The target was a MazF family transcriptional regulator from Pseudonocardiales. Its binding site centred on a loop in which small hydrophobic side chains lay among arginines, with further contributions from a strand, neighbouring loops and a helix.

Target sequence: MRRGEVWRYRSVIEREGRSPLRLILSADSLIASSSVPTVYGAHFADTDPQSLVAVRVGEFGWANLVEIDRPLRSRLIERVGEATTVEMEQIDNALRATFEL

The starting design was an 88-residue minibinder: LSARERRHRRLHEEGVRFGAEVVANPGNPRVAMRQYRKFERVVDAVKAEAGPRSTDPLLSYSAETLFEMAVNIVRERRRERASGRAHQ

A model of the two together, with the target as the first chain:
């Protein structure tokens, strides 16, 4: 698991319209730490949220940087892909805008 | 037991109790939602008792994440039993 990978998350409950995918946002050094059971991930939307902080990532949909959560490592069950370098530059810019960095 | 330790024990015990029903009924979203709603009420009560200024890190997680932690514990206990049989 590395920053910029797209993973399938196994939720316990089903919510209508919620994508099971997460974009991994945590730094690789934090991902390597086993002391924390979660990482930071962004949710995907299936339709364009028309947000300045949403980024299209391949065919996975729109990574929505206002919808960041802490998925459990053990429930990220399948790596389905990876954002490109260009897409990650856009993600980094959206994160800077979201947190005013 | 401290108040924090009592809260953590309560969340663990209730989460495992409701989570066991989810694991026992795999692929049934209505069972999962029903058990989650029962657990969510416990989490809401615990957070209310601790108050909005609580520094308890466990309470920083959503009820859904706390429930998923509990379901993971139930599943891991089942895997350990299965693995122990495979080693014997």
């Amino acid at each position: 698991m590395r920053r910029g990978e797209v993973w399938r998350y196994r939720s316990v409950i089903e919510r209508e319209g919620r994508s099971p995918l997460r974009l991994i946002l945590s730094a690789d050094s934090l991902i390597a730490s086993s002391s924390v059971p979660t990482v930071y991930g962004a949710h995907f939307a299936d339709t364009d949220p028309q947000s300045l902080v949403a980024v299209r990532v391949g065919e996975f949909g729109w990574a929505n940087l206002v919808e960041i959560d802490r998925p459990l490592r053990s429930r990220l069950i399948e790596r389905v892909g990876e954002a490109t370098t260009v897409e990650m530059e856009q993600i980094d810019n959206a994160l800077r805008a979201t947190f005013e960095l | 037991l401290s108040a924090r330790e009592r809260r953590h024990r309560r969340l663990h015990e209730e989460g495992v109790r409701f989570g066991a029903e989810v694991v026992a009924n795999p692929g049934n979203p209505r069972v999962a939602m029903r058990q989650y709603r029962k657990f969510e009420r416990v989490v809401d009560a615990v957070k209310a008792e601790a108050g909005p200024r609580s520094t308890d890190p466990l309470l920083s997680y959503s009820a859904e994440t706390l429930f998923e932690m509990a379901v993971n514990i139930v599943r891991e206990r089942r895997r350990e039993r299965a693995s122990g049989r495979a080693h014997q």

The structures and effects on binding described here may be plausible, but all were computed and none was measured.

The binder's third helix supplied most of the starting interface, meeting the target's hydrophobic V12, I13 and L72, along with Y9, R15, R18, S74 and R75. Its second helix rested against target I13 and E14, and a binder loop met target R70. Each design was made from the running best, initially the starting design, and compared with it.

A70M, in the binder's third helix, was predicted to bind worse. Neither the alanine nor the methionine kept up any contact with the target, so the interface offered no explanation. The longer side chain may have fitted less well within the binder's own fold.

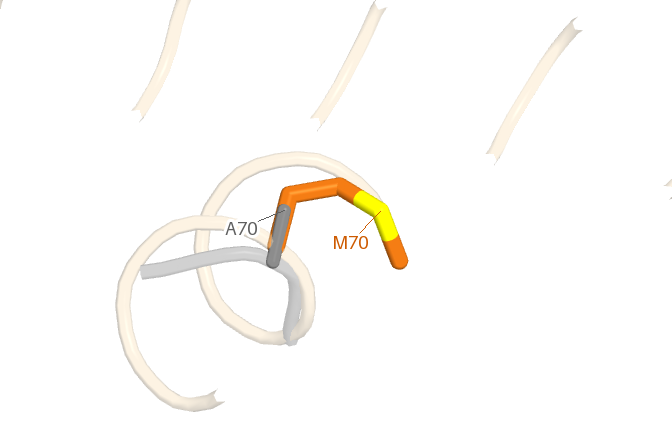
Close-up of binder mutation A70M, with the old side chain gray and the new one orange; target residues, blue in these close-ups, are too distant to appear here. In every panel, a dashed line is a polar contact in that particular model; the text goes by what most predictions agree on, which may be fewer bonds.

V71T, one position along, scored far below the starting design. The valine had rested against target V12, and the similarly shaped threonine kept that contact while adding a hydrogen bond to target R75. Elsewhere, however, binder P29 lost contact with target E14, and binder S60 lost its backbone hydrogen bond to target R70. A hydroxyl in this hydrophobic spot may have shifted the binder at a cost the new bond could not repay.

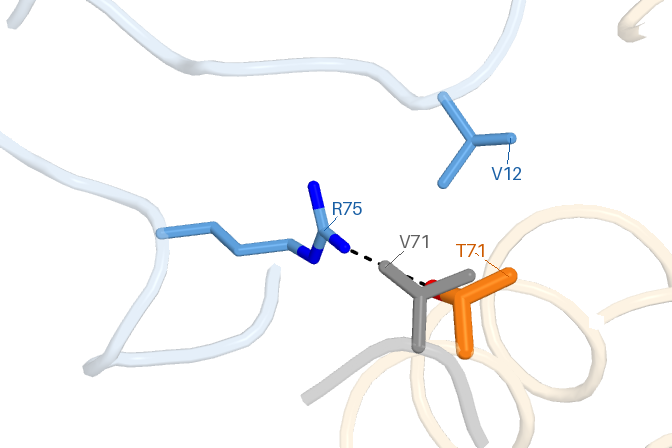
Binder mutation V71T beside target V12 and R75.

The calculation strongly disfavored E64P, also in the third helix. The glutamate had lain against target I13 and formed salt bridges with target R15 and R18, whereas the proline design could not be placed reliably on the target. Proline carries no charge and lacks the backbone NH used in helical hydrogen bonds, so it could have harmed both the charge pairing and the helix.

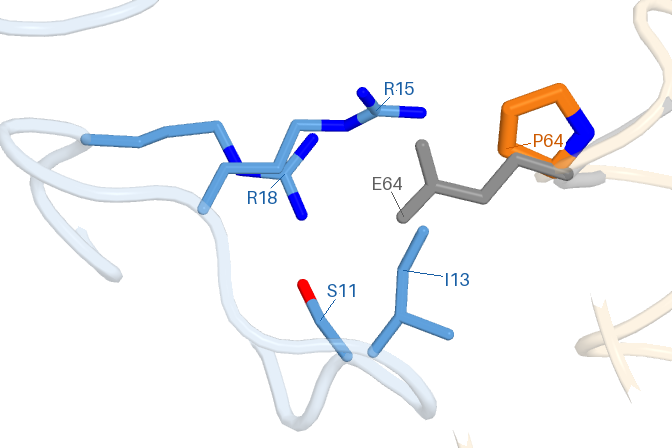
E64P laid onto the earlier design's pose, with target S11, I13, R15 and R18.

Y61S, in the loop before the third helix, came out far behind in the prediction. The tyrosine had leaned on target R70, and with serine the binding arrangement became uncertain. An aromatic ring offers a broad face to an arginine side chain, and serine was probably too small to replace that surface.

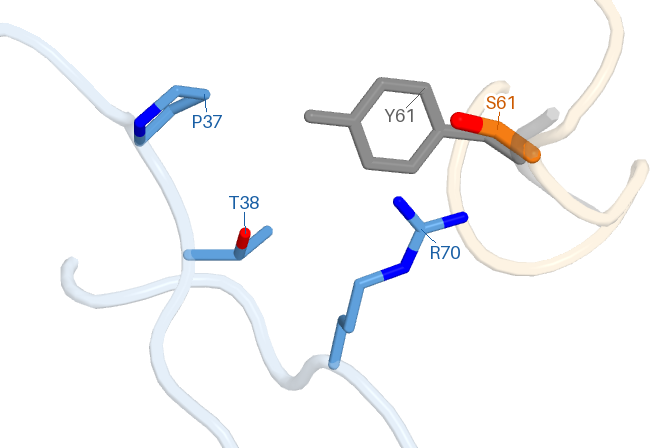
Y61S laid onto the earlier design's pose, near target P37, T38 and R70.

E64D was predicted to be highly deleterious. Aspartate preserved the negative charge that had paired with target R15 and R18, yet no dependable model of the complex emerged. Being one methylene shorter, it may have been unable to reach those arginines and target I13 together. Even a conservative mutation changes where a charge sits.

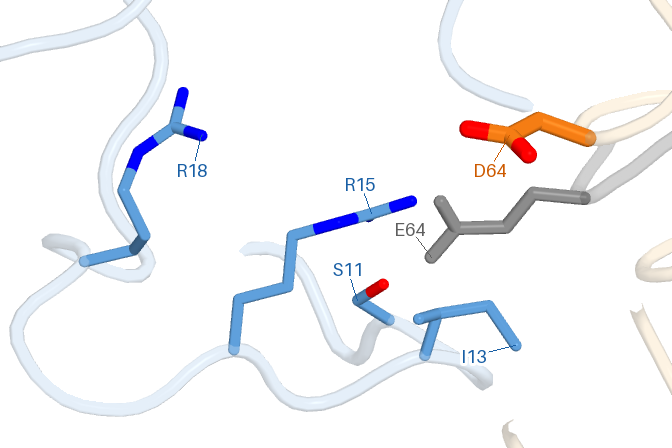
Binder mutation E64D with target S11, I13, R15 and R18.

The design carrying E68M, in the third helix, scored far below the running best. The glutamate had hydrogen-bonded to target Y9 and the backbone of target V12, while fitting against Y9, V12 and R75 of the target. With methionine, the binder's position was unresolved. Methionine has comparable length but cannot accept hydrogen bonds as a carboxylate does, which suggested that filling the space was insufficient.

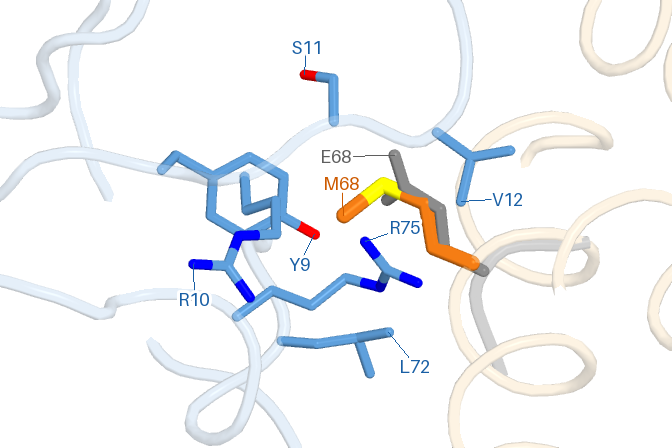
E68M laid onto the earlier design's pose, among target Y9, R10, S11, V12, L72 and R75.

With V71A, the binder was predicted to bind much worse. The mutation removed the branched side chain that had met target V12, and the design had no convincing placement on the target. Together with the threonine result, this suggested that position 71 needed both bulk and nonpolar character.

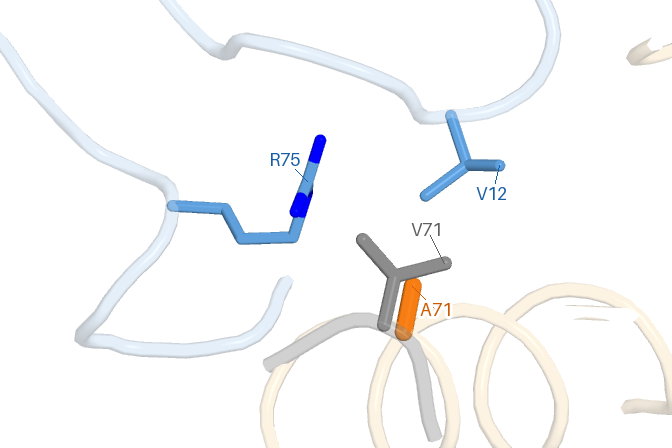
Binder mutation V71A next to target V12 and R75.

E68I was heavily disfavored by the calculation. Isoleucine could not reproduce the glutamate's hydrogen bonds to target Y9 and the V12 backbone, and the modelled complex was too uncertain for new contacts to be read. A flexible hydrophobic residue and a branched one had now fared alike, pointing to the missing carboxylate as the likely common cause.

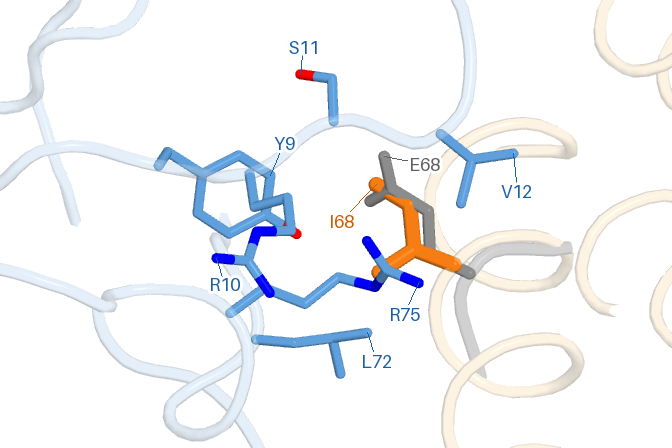
E68I laid onto the earlier design's pose, with target Y9, R10, S11, V12, L72 and R75.

H87P, in the loop at the binder's C-terminus, came out ahead in the prediction and became the running best. Neither histidine nor proline made a lasting contact with the target, so the contacts did not explain the gain. Proline might have restricted a flexible tail, but that was conjecture. The mutation was carried forward.

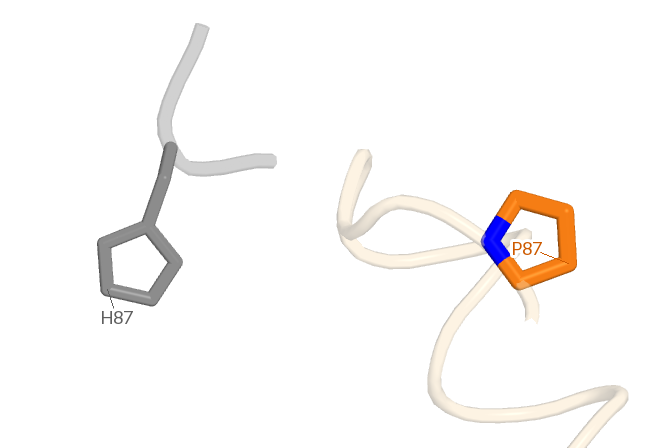
Binder mutation H87P, with the old binder laid onto the new pose and no target residue near enough to be drawn.

R75E, in the binder's third helix, was predicted to be beneficial. Binder R75 had sat near the target's own R75 in the starting design, positive beside positive, and had no persistent target contact in the H87P design. The new glutamate formed salt bridges with target R10 and R75. Reversing the charge apparently turned an unproductive position into an attractive one, and the running best now carried both H87P and R75E.

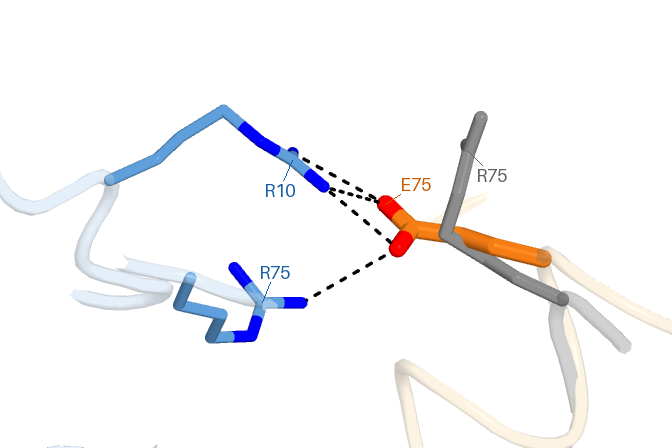
Binder mutation R75E with target R10 and R75.

E13R, in the binder's first helix, scored about level with the running best and was not kept. Neither side chain engaged the target consistently. This charge reversal probably lay too far from the site to matter.

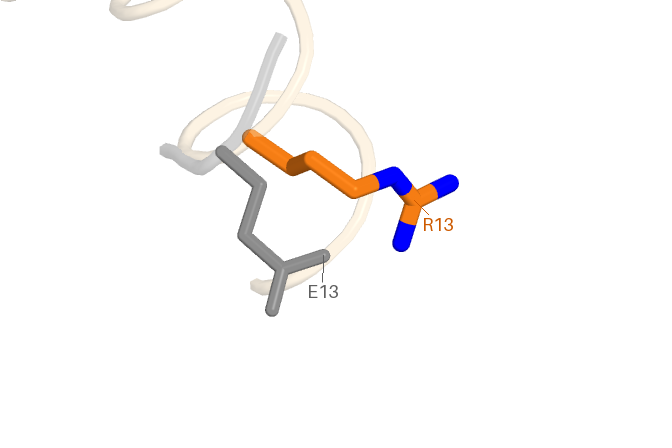
Binder mutation E13R, with no target residue close enough to be drawn.

E76K, in the third helix, was predicted to be neutral, leaving the running best unchanged. Although it adjoined binder E75, position 76 held no regular contact with the target as either glutamate or lysine. Consecutive residues in a helix point about 100 degrees apart, which may explain why charge mattered at one position and had little effect at the next.

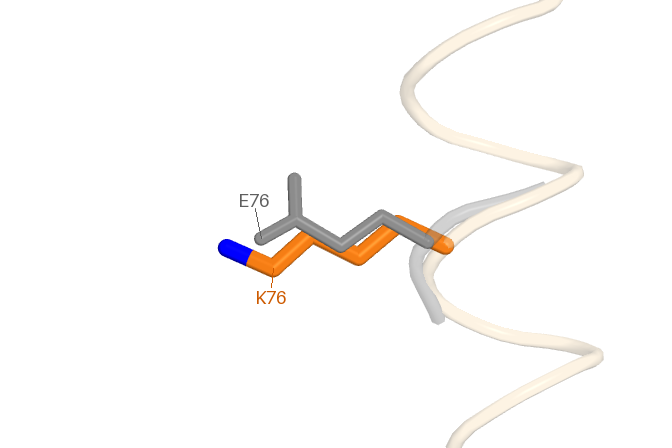
Binder mutation E76K, with no target residue within drawing range.

The calculation disfavored T65V, another third-helix mutation. Threonine and valine both sat against target L72, so the contacts gave no clear reason. Valine might seem the natural partner for a leucine, but the threonine hydroxyl may have served a purpose within the binder or toward solvent.

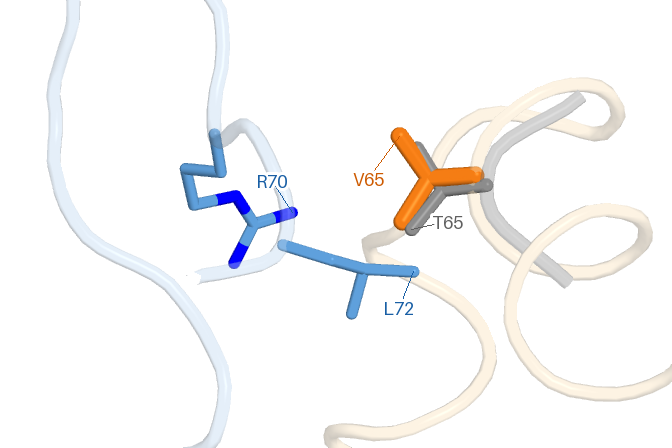
Binder mutation T65V near target R70 and L72.

A32L, in the second helix, scored below the running best. The alanine had only grazed target V12 and I13, and leucine made fuller contact with them, but the salt bridge between binder E64 and target R18 disappeared. The added bulk may have nudged the target loop or the binder out of its preferred position, outweighing the extra hydrophobic contact.

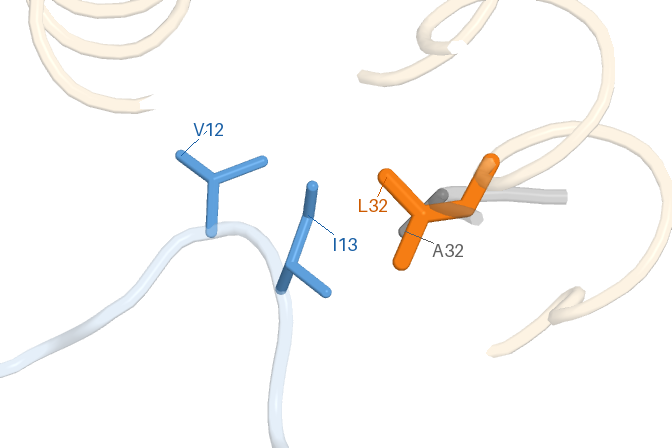
Binder mutation A32L beside target V12 and I13.

E64D, made this time in the design carrying H87P and R75E, was predicted to bind worse. Aspartate retained the salt bridge to target R15 but lost the one to R18 and the contact with I13, consistent with insufficient reach. The penalty was milder than in the starting design, perhaps because the rest of the interface now held the binder in place more effectively.

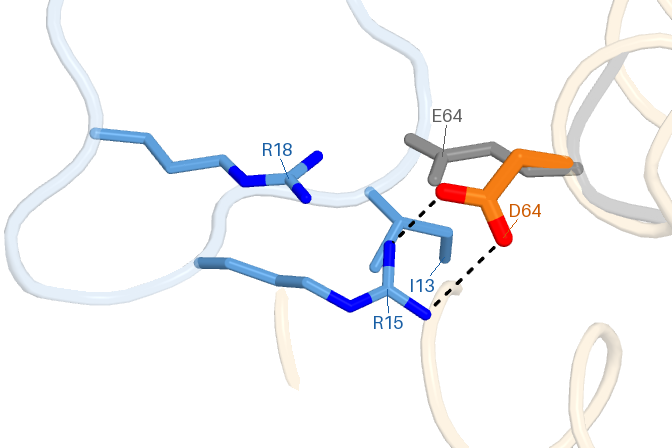
Binder mutation E64D with target I13, R15 and R18.

S60W, in the loop before the third helix, came out behind in the prediction. The serine had hydrogen-bonded to target R70 through both backbone and side chain, whereas tryptophan found no stable target contact. The large ring probably could not fit where a small hydroxyl had, and may have altered the loop's shape as well.

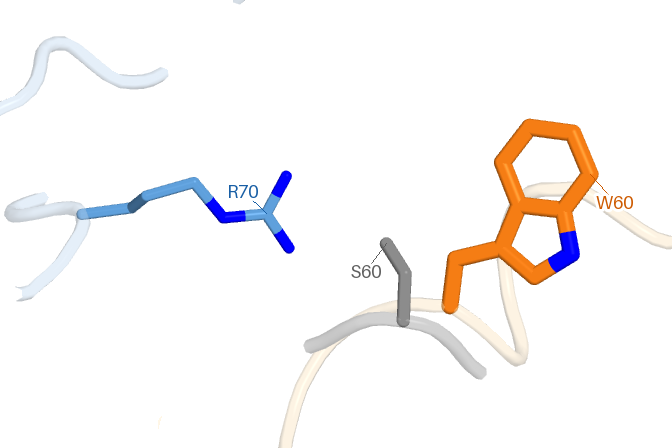
Binder mutation S60W next to target R70.

E68S was predicted to be strongly deleterious. In place of the glutamate's hydrogen bonds and close fit, serine merely brushed target Y9, V12, L72 and R75. Binder E64 also lost its salt bridge to target R18, and binder T65 parted from target L72. A short polar residue was thus no substitute either, suggesting that position 68 needed length and a carboxylate together, and that it helped seat its neighbours.

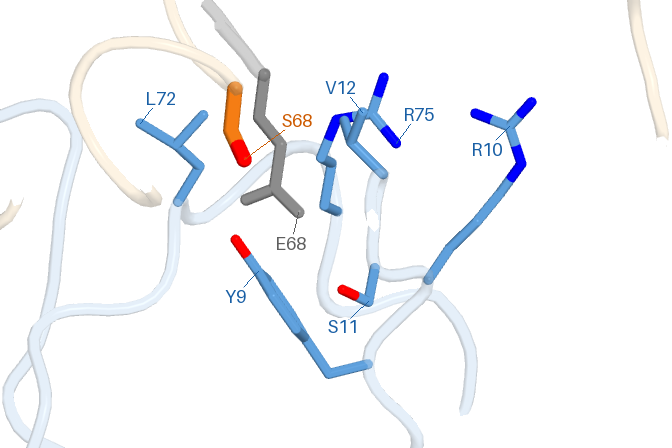
Binder mutation E68S among target Y9, R10, S11, V12, L72 and R75.

The best design overall combined R75E with H87P. It scored far above the starting design, and its interface was predicted with confidence.

Final sequence: LSARERRHRRLHEEGVRFGAEVVANPGNPRVAMRQYRKFERVVDAVKAEAGPRSTDPLLSYSAETLFEMAVNIVEERRRERASGRAPQ

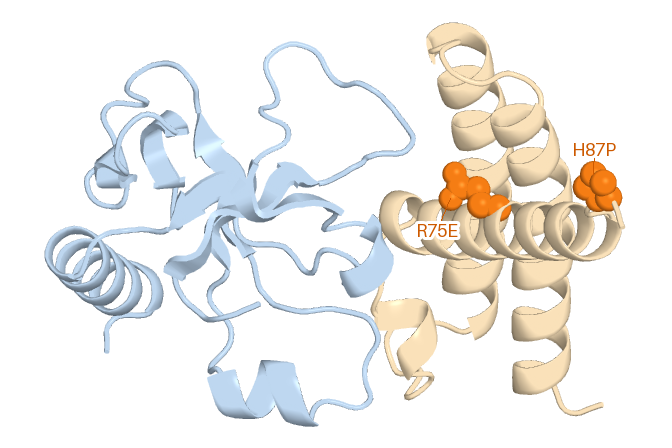
The whole final complex, with the target pale blue, the binder pale orange and the side chains changed by R75E and H87P shown as orange spheres.

Against this target, the predictions favored a helix that presented glutamates to the arginine-rich site while covering its hydrophobic residues. Binder E64 reached target R15 and R18, binder E68 hydrogen-bonded to target Y9 and the V12 backbone, and binder E75 paired with target R10 and R75. Around them, the binder's F67 and V71 covered target V12, its M33 and Y36 covered target I13, and its T65 and M69 covered target L72. Target R70 was best served by the small, polar S60 and the aromatic Y61. Binder P29 also touched target E14, and binder N72 hydrogen-bonded to target S74 and R75, although these positions, like 33, 36, 67 and 69, were never varied. Proline was favored at binder position 87 for reasons the interface did not reveal.

The calculations argued against shortening or replacing the binder's glutamates at 64 and 68, keeping arginine at 75, making 71 smaller or polar, trading the ring at 61 for serine, exchanging threonine for valine at 65, and adding bulk at 32, 60 or 70. Charge reversal helped where the side chain faced target arginines and did little elsewhere, and mutations that gained a contact while disturbing established ones were predicted to bind worse.